# Mutating a minibinder against a MazG-like nucleotide pyrophosphohydrolase

The target is a MazG-like nucleotide pyrophosphohydrolase from Caudoviricetes.

Target sequence: MSVFTDVQKFHDAAEVERPSGPVVHPIPYGVSAHQAKMVAIHLELAATSAFHASKSSPDSVALRRIRLMVEELHETIDAMIKGDLPKIADGLADCGVVNAGTADEYGIDLDAVHALVQDANMAKANPETGKFDKDPAGKIIKPEGWTAPDAAIAELVGVAA

Starting binder: MEDEEEKLLGKLVAEQLEEAIEAAAKLVGEDPSESEIEATIEFMEKAIRTAKKFIELSPEKSDEVRELLEQAEEALKEFRERYN

Predicted starting complex, target first:
């Protein structure tokens, strides 16, 4: 019952194929090497701006959490562009840690919110097959009566419906 | 199209170098704390690193960035010498 294994269940229902072991995705994953490097430079600029803003207002918890999230995202995506598999794996784990740390400092029960999101995602599955039905373009079809988790999340975090 | 996107990115890189130079200059007048000094050095180093990556990506559209990079490297050297 982890976020990761729940996502695996979602991918199984969506019939997303899984590699048998760790793989490095090619740098032109539908994007040229030049475009990937431009994205990396934009992310680095954003991370540096977040660093400066946070250090300029050192009492701001919000700016520190923004800085940490942007920095870790940049490092992980940079590793993906370079094809550095150990750094990709480390970065993905660190993104999870930083994400949970942000939820904690916002007083959000992230496990409870995740459960609502997972329930809504899995509620799209055809109960006879355990798989998602798809239209001719391959897009997941929402069954009748399916509802987004938005109202349940609002109630959970203390915003009245 | 790609030319316009690179020029825009170069302008953003140049602006961040200018911000870093200005941050250092401002602190010189304010008797900064040790933590303010360390943060400013790191800000300048980060902006310099980004500028070098942009020059590698787009050497033919980097004249402004090269000029500001030289200024930022000199400003960093002077800032370190002042507060070593």
């Amino acid at each position: 019952m982890s976020v990761f294994t729940d996502v695996q269940k979602f991918h199984d229902a969506a019939e997303v194929e899984r590699p048998s072991g760790p793989v490095v995705h090619p740098i032109p994953y539908g994007v040229s090497a030049h475009q990937a490097k431009m994205v990396a430079i934009h992310l680095e600029l954003a991370a540096t701006s977040a660093f400066h803003a946070s250090k300029s207002s050192p009492d701001s918890v919000a700016l520190r959490r923004i800085r940490l999230m942007v920095e870790e995202l940049h490092e992980t995506i940079d590793a993906m562009i370079k094809g550095d598999l150990p750094k990709i794996a480390d970065g993905l784990a660190d993104c999870g840690v930083v994400n949970a740390g942000t939820a904690d400092e916002y007083g959000i029960d992230l496990d409870a919110v995740h459960a609502l999101v997972q329930d809504a995602n899995m509620a799209k599955a055809n109960p006879e097959t355990g798989k998602f039905d798809k239209d001719p373009a391959g897009k997941i079809i929402k069954p009748e009566g399916w509802t987004a988790p938005d109202a349940a999340i609002a109630e959970l975090v203390g915003v009245a419906a | 199209m790609e030319d316009e996107e690179e020029k825009l990115l170069g302008k953003l890189v140049a602006e961040q170098l200018e911000e870093a130079i200005e941050a250092a200059a401002k602190l010189v007048g304010e008797d900064p704390s040790e933590s303010e000094i360390e943060a400013t050095i790191e800000f300048m180093e980060k902006a310099i690193r980004t500028a070098k990556k942009f020059i590698e990506l787009s050497p033919e559209k980097s004249d402004e960035v090269r000029e500001l990079l030289e200024q930022a490297e000199e400003a960093l050297k002077e800032f370190r010498e002042r507060y070593n």

All structures and binding effects here come from computation, not measurement.

## Where the binder's helices meet the target

Say we engineer Val13 to Phe and Phe43 to Met into the binder: gain, loss, or no real change? A large predicted loss. In the starting design, Val13 rests on the target's Leu45, and Phe43 on its Thr48, Phe51 and His52. The mutant has no reliable placement on the target. A bulky ring at 13 might crowd Leu45, but the pair cannot show which mutation is responsible.

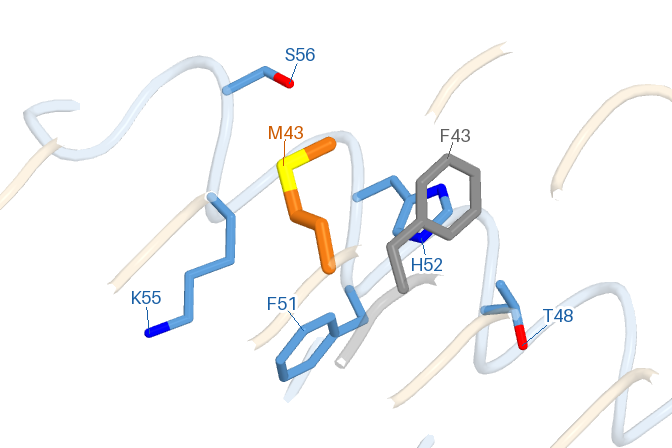
Phe43 to Met near the target's Thr48, Phe51, His52 and Lys55, with the old side chain gray, the new one orange and target residues blue. In every panel, a dashed line is a polar contact in that particular model; a bond that most other predictions lack is treated as absent in the text.

Does the Leu12 to Phe mutant bind more tightly than the running best? No, predicted binding is essentially unchanged. Leu12, on helix 1, only grazes the target's His42 and Leu45. The larger ring settles against His42, and the binder's Arg49 gains a salt bridge to the target's Glu44, yet these additions bring no clear benefit. The starting design stays.

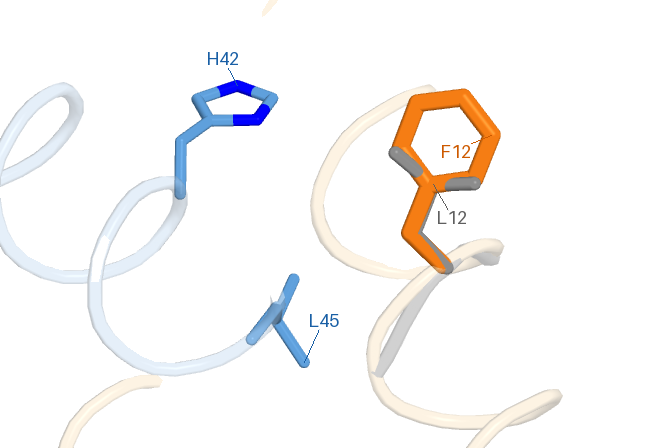
Leu12 to Phe beside the target's His42 and Leu45.

Suppose we introduce Glu6 to Lys and Lys46 to His. What happens to binding? It is predicted to weaken sharply. Glu6 hydrogen-bonds to the target's His34 and lies against Met38, while Lys46 stretches along the target's Thr48 and Phe51. Lysine cannot accept a hydrogen bond as glutamate does, and histidine lacks lysine's long aliphatic stem. Either could explain why no convincing complex forms.

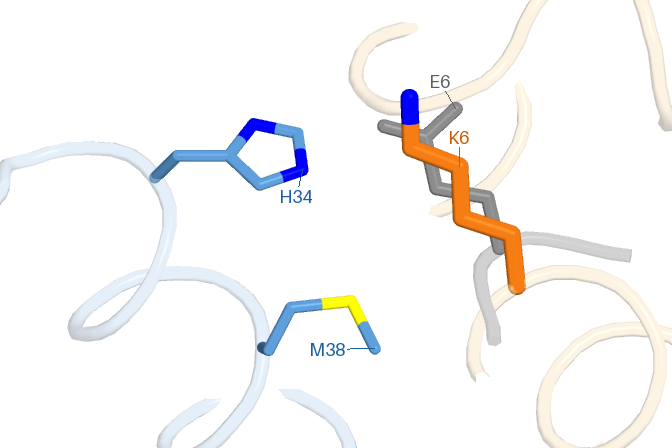
Glu6 to Lys beside the target's His34 and Met38.

We need a binder at least as good as the running best. Does Glu2 to Asp with Gln16 to Val clear that bar? No, it is predicted to fall far short. Glu2 hydrogen-bonds to the target's His34. Gln16 packs against the target's Leu45 and Thr48, hydrogen-bonding to Ser49 and the Leu45 backbone. Aspartate shortens the reach and valine has no polar group, but the mutant's pose is too uncertain to separate their effects.

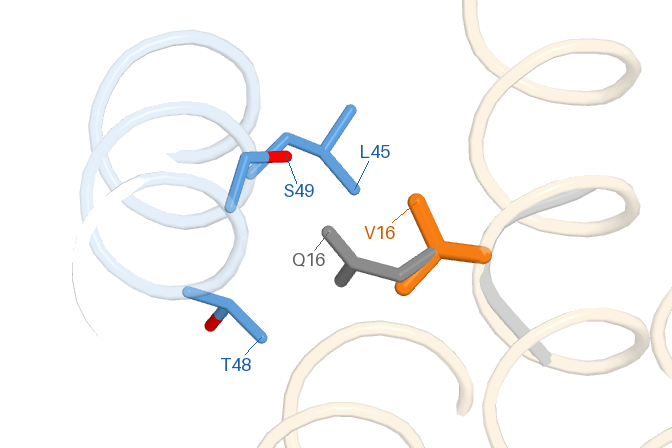
Gln16 to Val, laid onto the earlier design's pose, with the target's Leu45, Thr48 and Ser49.

## Along helix 2

Would you expect Phe43 to Met, by itself, to destabilise the complex? Yes, the model makes it plainly less stable. Methionine keeps the target's His52 but lets go of Thr48 and Phe51, perhaps because a flexible chain fits here less well than a rigid ring. The loss is smaller than with Val13 to Phe included, suggesting that mutation did additional harm.

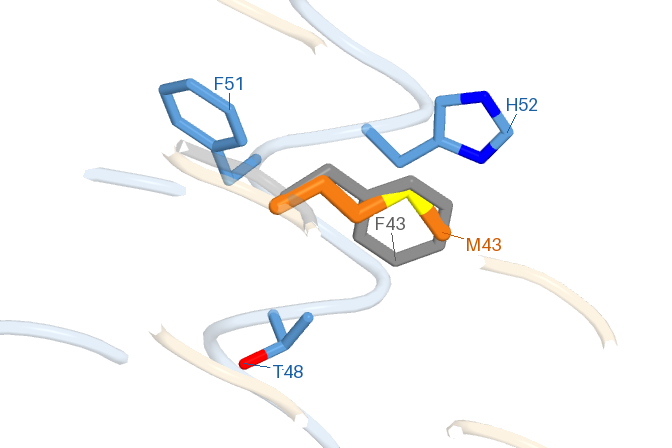
Phe43 to Met with the target's Thr48, Phe51 and His52.

With Leu57 to Met, would the binder hold on more firmly? No, about as firmly as before, in the prediction. Leu57 nestles among the target's His34, Lys37, Met38 and Ile41. Methionine keeps all but His34, and the binder's Glu2 also loses its hydrogen bond to that histidine. Either nonpolar side chain seems adequate, and leucine stays.

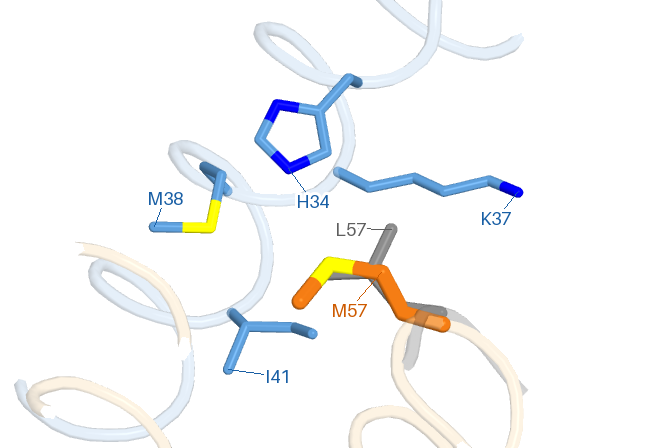
Leu57 to Met among the target's His34, Lys37, Met38 and Ile41.

Say we try Phe43 to Val: gain, loss, or no real change? No real change is predicted. Valine gives up the target's Thr48 but still touches Phe51 and His52. An aromatic ring therefore looks optional, and a compact, branched side chain may sit here more steadily than methionine. The starting design remains the running best.

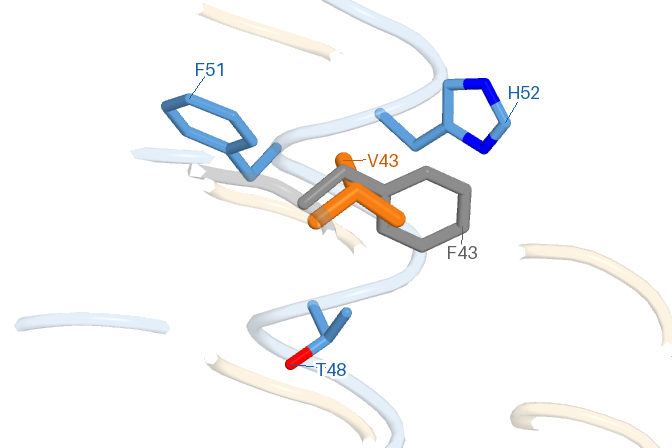
Phe43 to Val with the target's Thr48, Phe51 and His52.

## The N-terminus and the paired helices

Does the Glu2 to Ile mutant bind more tightly than the running best? Yes, it is predicted to bind plainly more tightly. Position 2, at the start of helix 1, trades its hydrogen bond and packing with the target's His34 for contact with Val31. Covering that nonpolar side chain plausibly pays more than an exposed hydrogen bond, even though the binder's Lys53 slips off the target's Ile41. This mutant becomes the running best.

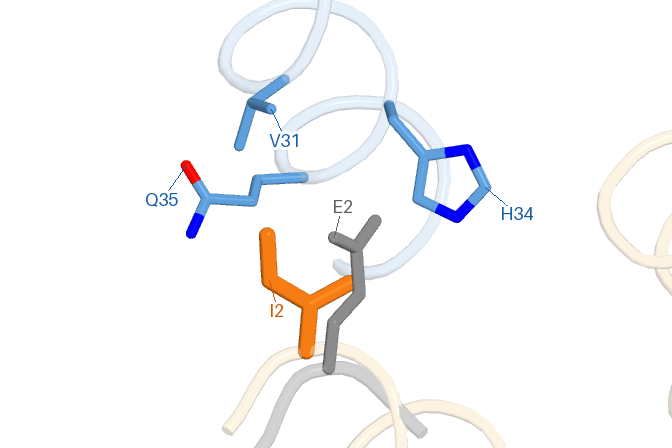
Glu2 to Ile near the target's Val31, His34 and Gln35.

Suppose Glu5 to Ser and Glu19 to Arg go in next. What happens to binding? Probably little change, by the prediction. Both lie on helix 1, where position 5 merely brushes the target's Met38 and position 19 makes no lasting contact, before or after. Their charges seem to matter little, and neither mutation is kept.

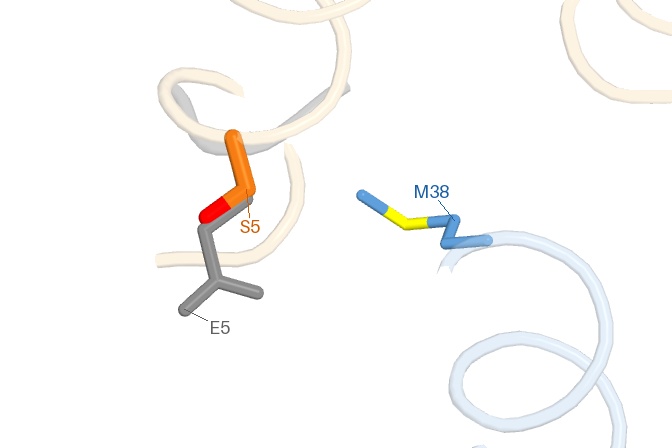
Glu5 to Ser beside the target's Met38.

Is a mutant with Phe43 to Asn and Thr50 to Asp at least as good as the running best? No, predicted binding falls far short. In the running best, Phe43 leans on the target's Thr48 and His52, while Thr50 hydrogen-bonds to its Glu44 and touches Leu45. The mutant finds no dependable pose. Aspartate would put a negative charge beside Glu44, and asparagine would replace nonpolar packing with an amide. Either or both may be costly.

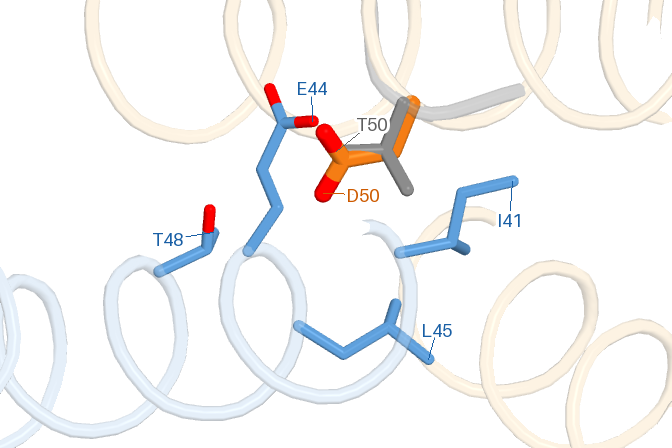
Thr50 to Asp, laid onto the earlier design's pose, with the target's Ile41, Glu44, Leu45 and Thr48.

Would you expect Met1 to Ser with Glu42 to Met to destabilise the complex? No, it is predicted to be plainly more stable. Position 1 has no steady contact in either form. Position 42, on helix 2, lies against the target's Phe51 both times, and methionine is a more natural partner for an aromatic ring than charged glutamate. The binder's Phe54 also gains contact with the target's Ile41. Neither mutation is tested alone, and both join Ile2 in the new running best.

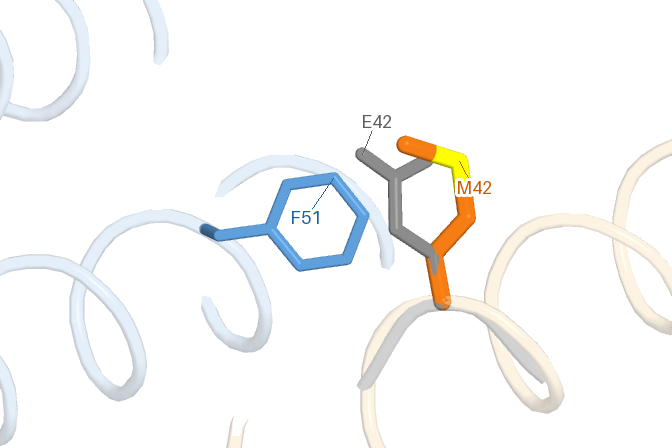
Glu42 to Met against the target's Phe51.

## Across the helical bundle

With Val28 to Met, would the binder grip more firmly? No, the modelled grip is about the same. Neither side chain, late in helix 1, makes steady contact with the target, so the extra length apparently has nothing to grasp. Valine stays.

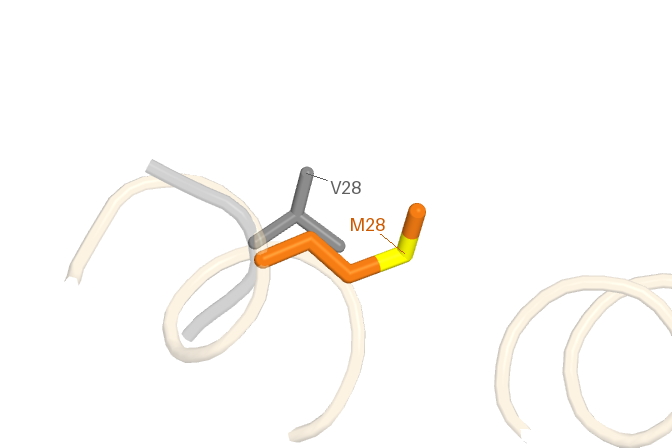
Val28 to Met, with no target residue close enough to draw.

Say we engineer in Ile21 to Lys: gain, loss, or no real change? A plain predicted loss. This helix 1 position has no steady target contact either way, yet helix 2 feels the change. The binder's Thr50 loses its hydrogen bond and packing with the target's Glu44, and Lys53 replaces Phe54 against the target's Ile41. Isoleucine may help brace the binder's helices, a job a charged side chain would do poorly.

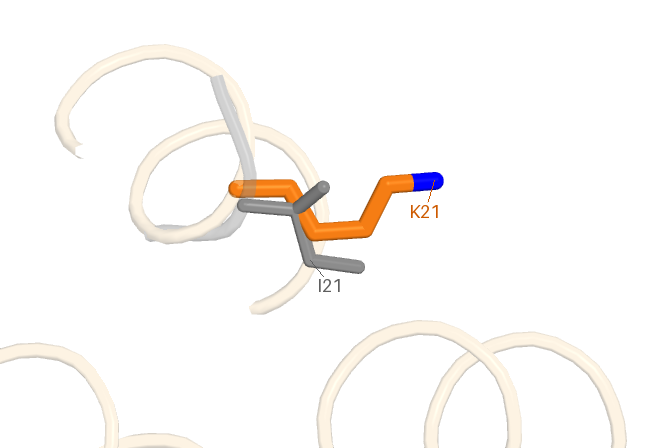
Ile21 to Lys, with no target residue close enough to draw.

Does the Ala39 to Ser mutant bind more tightly than the running best? No, computed binding is essentially unchanged. Both small side chains touch the target's Lys55 from helix 2, and the hydroxyl adds no hydrogen bond to the target. The binder's Phe54 loses the target's Ile41, suggesting that this contact is not decisive. Alanine stays.

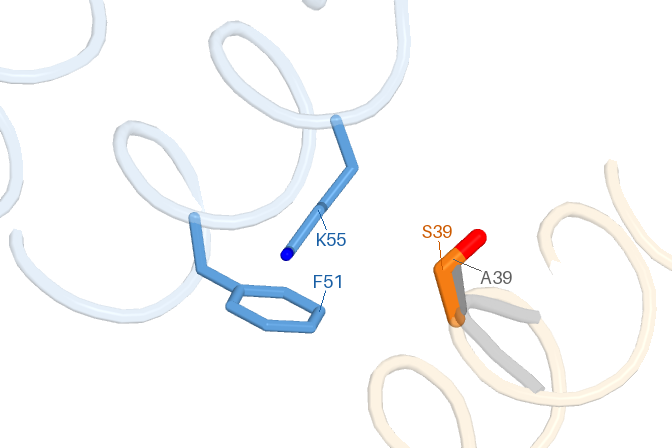
Ala39 to Ser near the target's Phe51 and Lys55.

Suppose we introduce Glu67 to Lys and Glu73 to Gln. What happens to binding? The prediction shows little change. Both sit on helix 3 and make no steady target contact before or after, which probably explains why losing their negative charges goes unnoticed. Neither is carried forward.

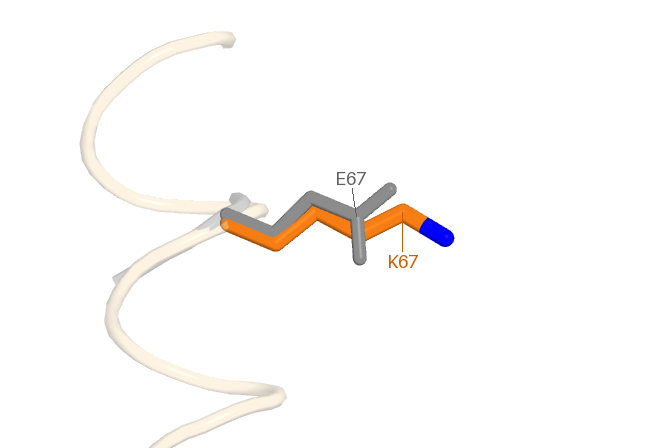
Glu67 to Lys, with no target residue close enough to draw.

## What this target wants

The best design overall carries Met1 to Ser, Glu2 to Ile and Glu42 to Met. It is predicted to bind far better than the start, with a confidently modelled interface.

Final binder: SIDEEEKLLGKLVAEQLEEAIEAAAKLVGEDPSESEIEATIMFMEKAIRTAKKFIELSPEKSDEVRELLEQAEEALKEFRERYN

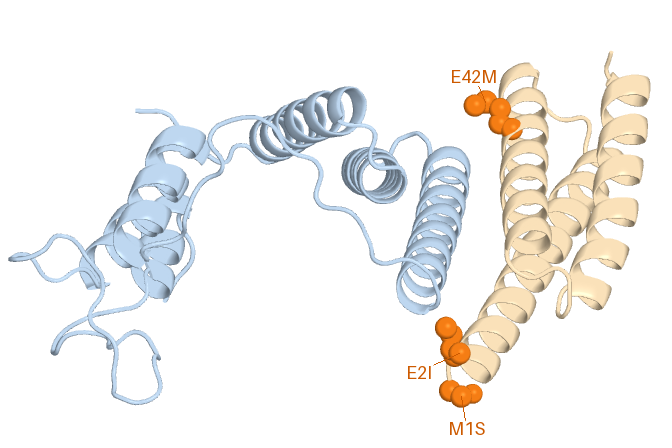
The whole final complex, with the target pale blue, the binder pale orange and side chains that differ from the start as orange spheres.

The predictions favor a largely nonpolar face on helices 1 and 2. The best-supported gain is isoleucine at binder position 2, against the target's Val31 and Gln35. Leu9 and Val13 cover the target's Met38, Ile41, His42 and Leu45, while leucine or methionine serves at 57. Near the target's Phe51 and His52, the models favor phenylalanine or valine over methionine at 43. Methionine probably suits 42, although it arrived with Ser1.

The favored design also keeps its polar anchors: Glu6 to the target's His34, Gln16 to Ser49 and the Leu45 backbone, and Thr50 and Lys53 to Glu44. The binder's Lys46 lends its stem to the target's Thr48 and Phe51.

The predictions argue against lysine at binder position 21. They also suggest caution with bulk at 13, negative charge at 50, asparagine at 43, and replacing Glu6, Gln16 or Lys46, though that evidence comes only from paired mutations.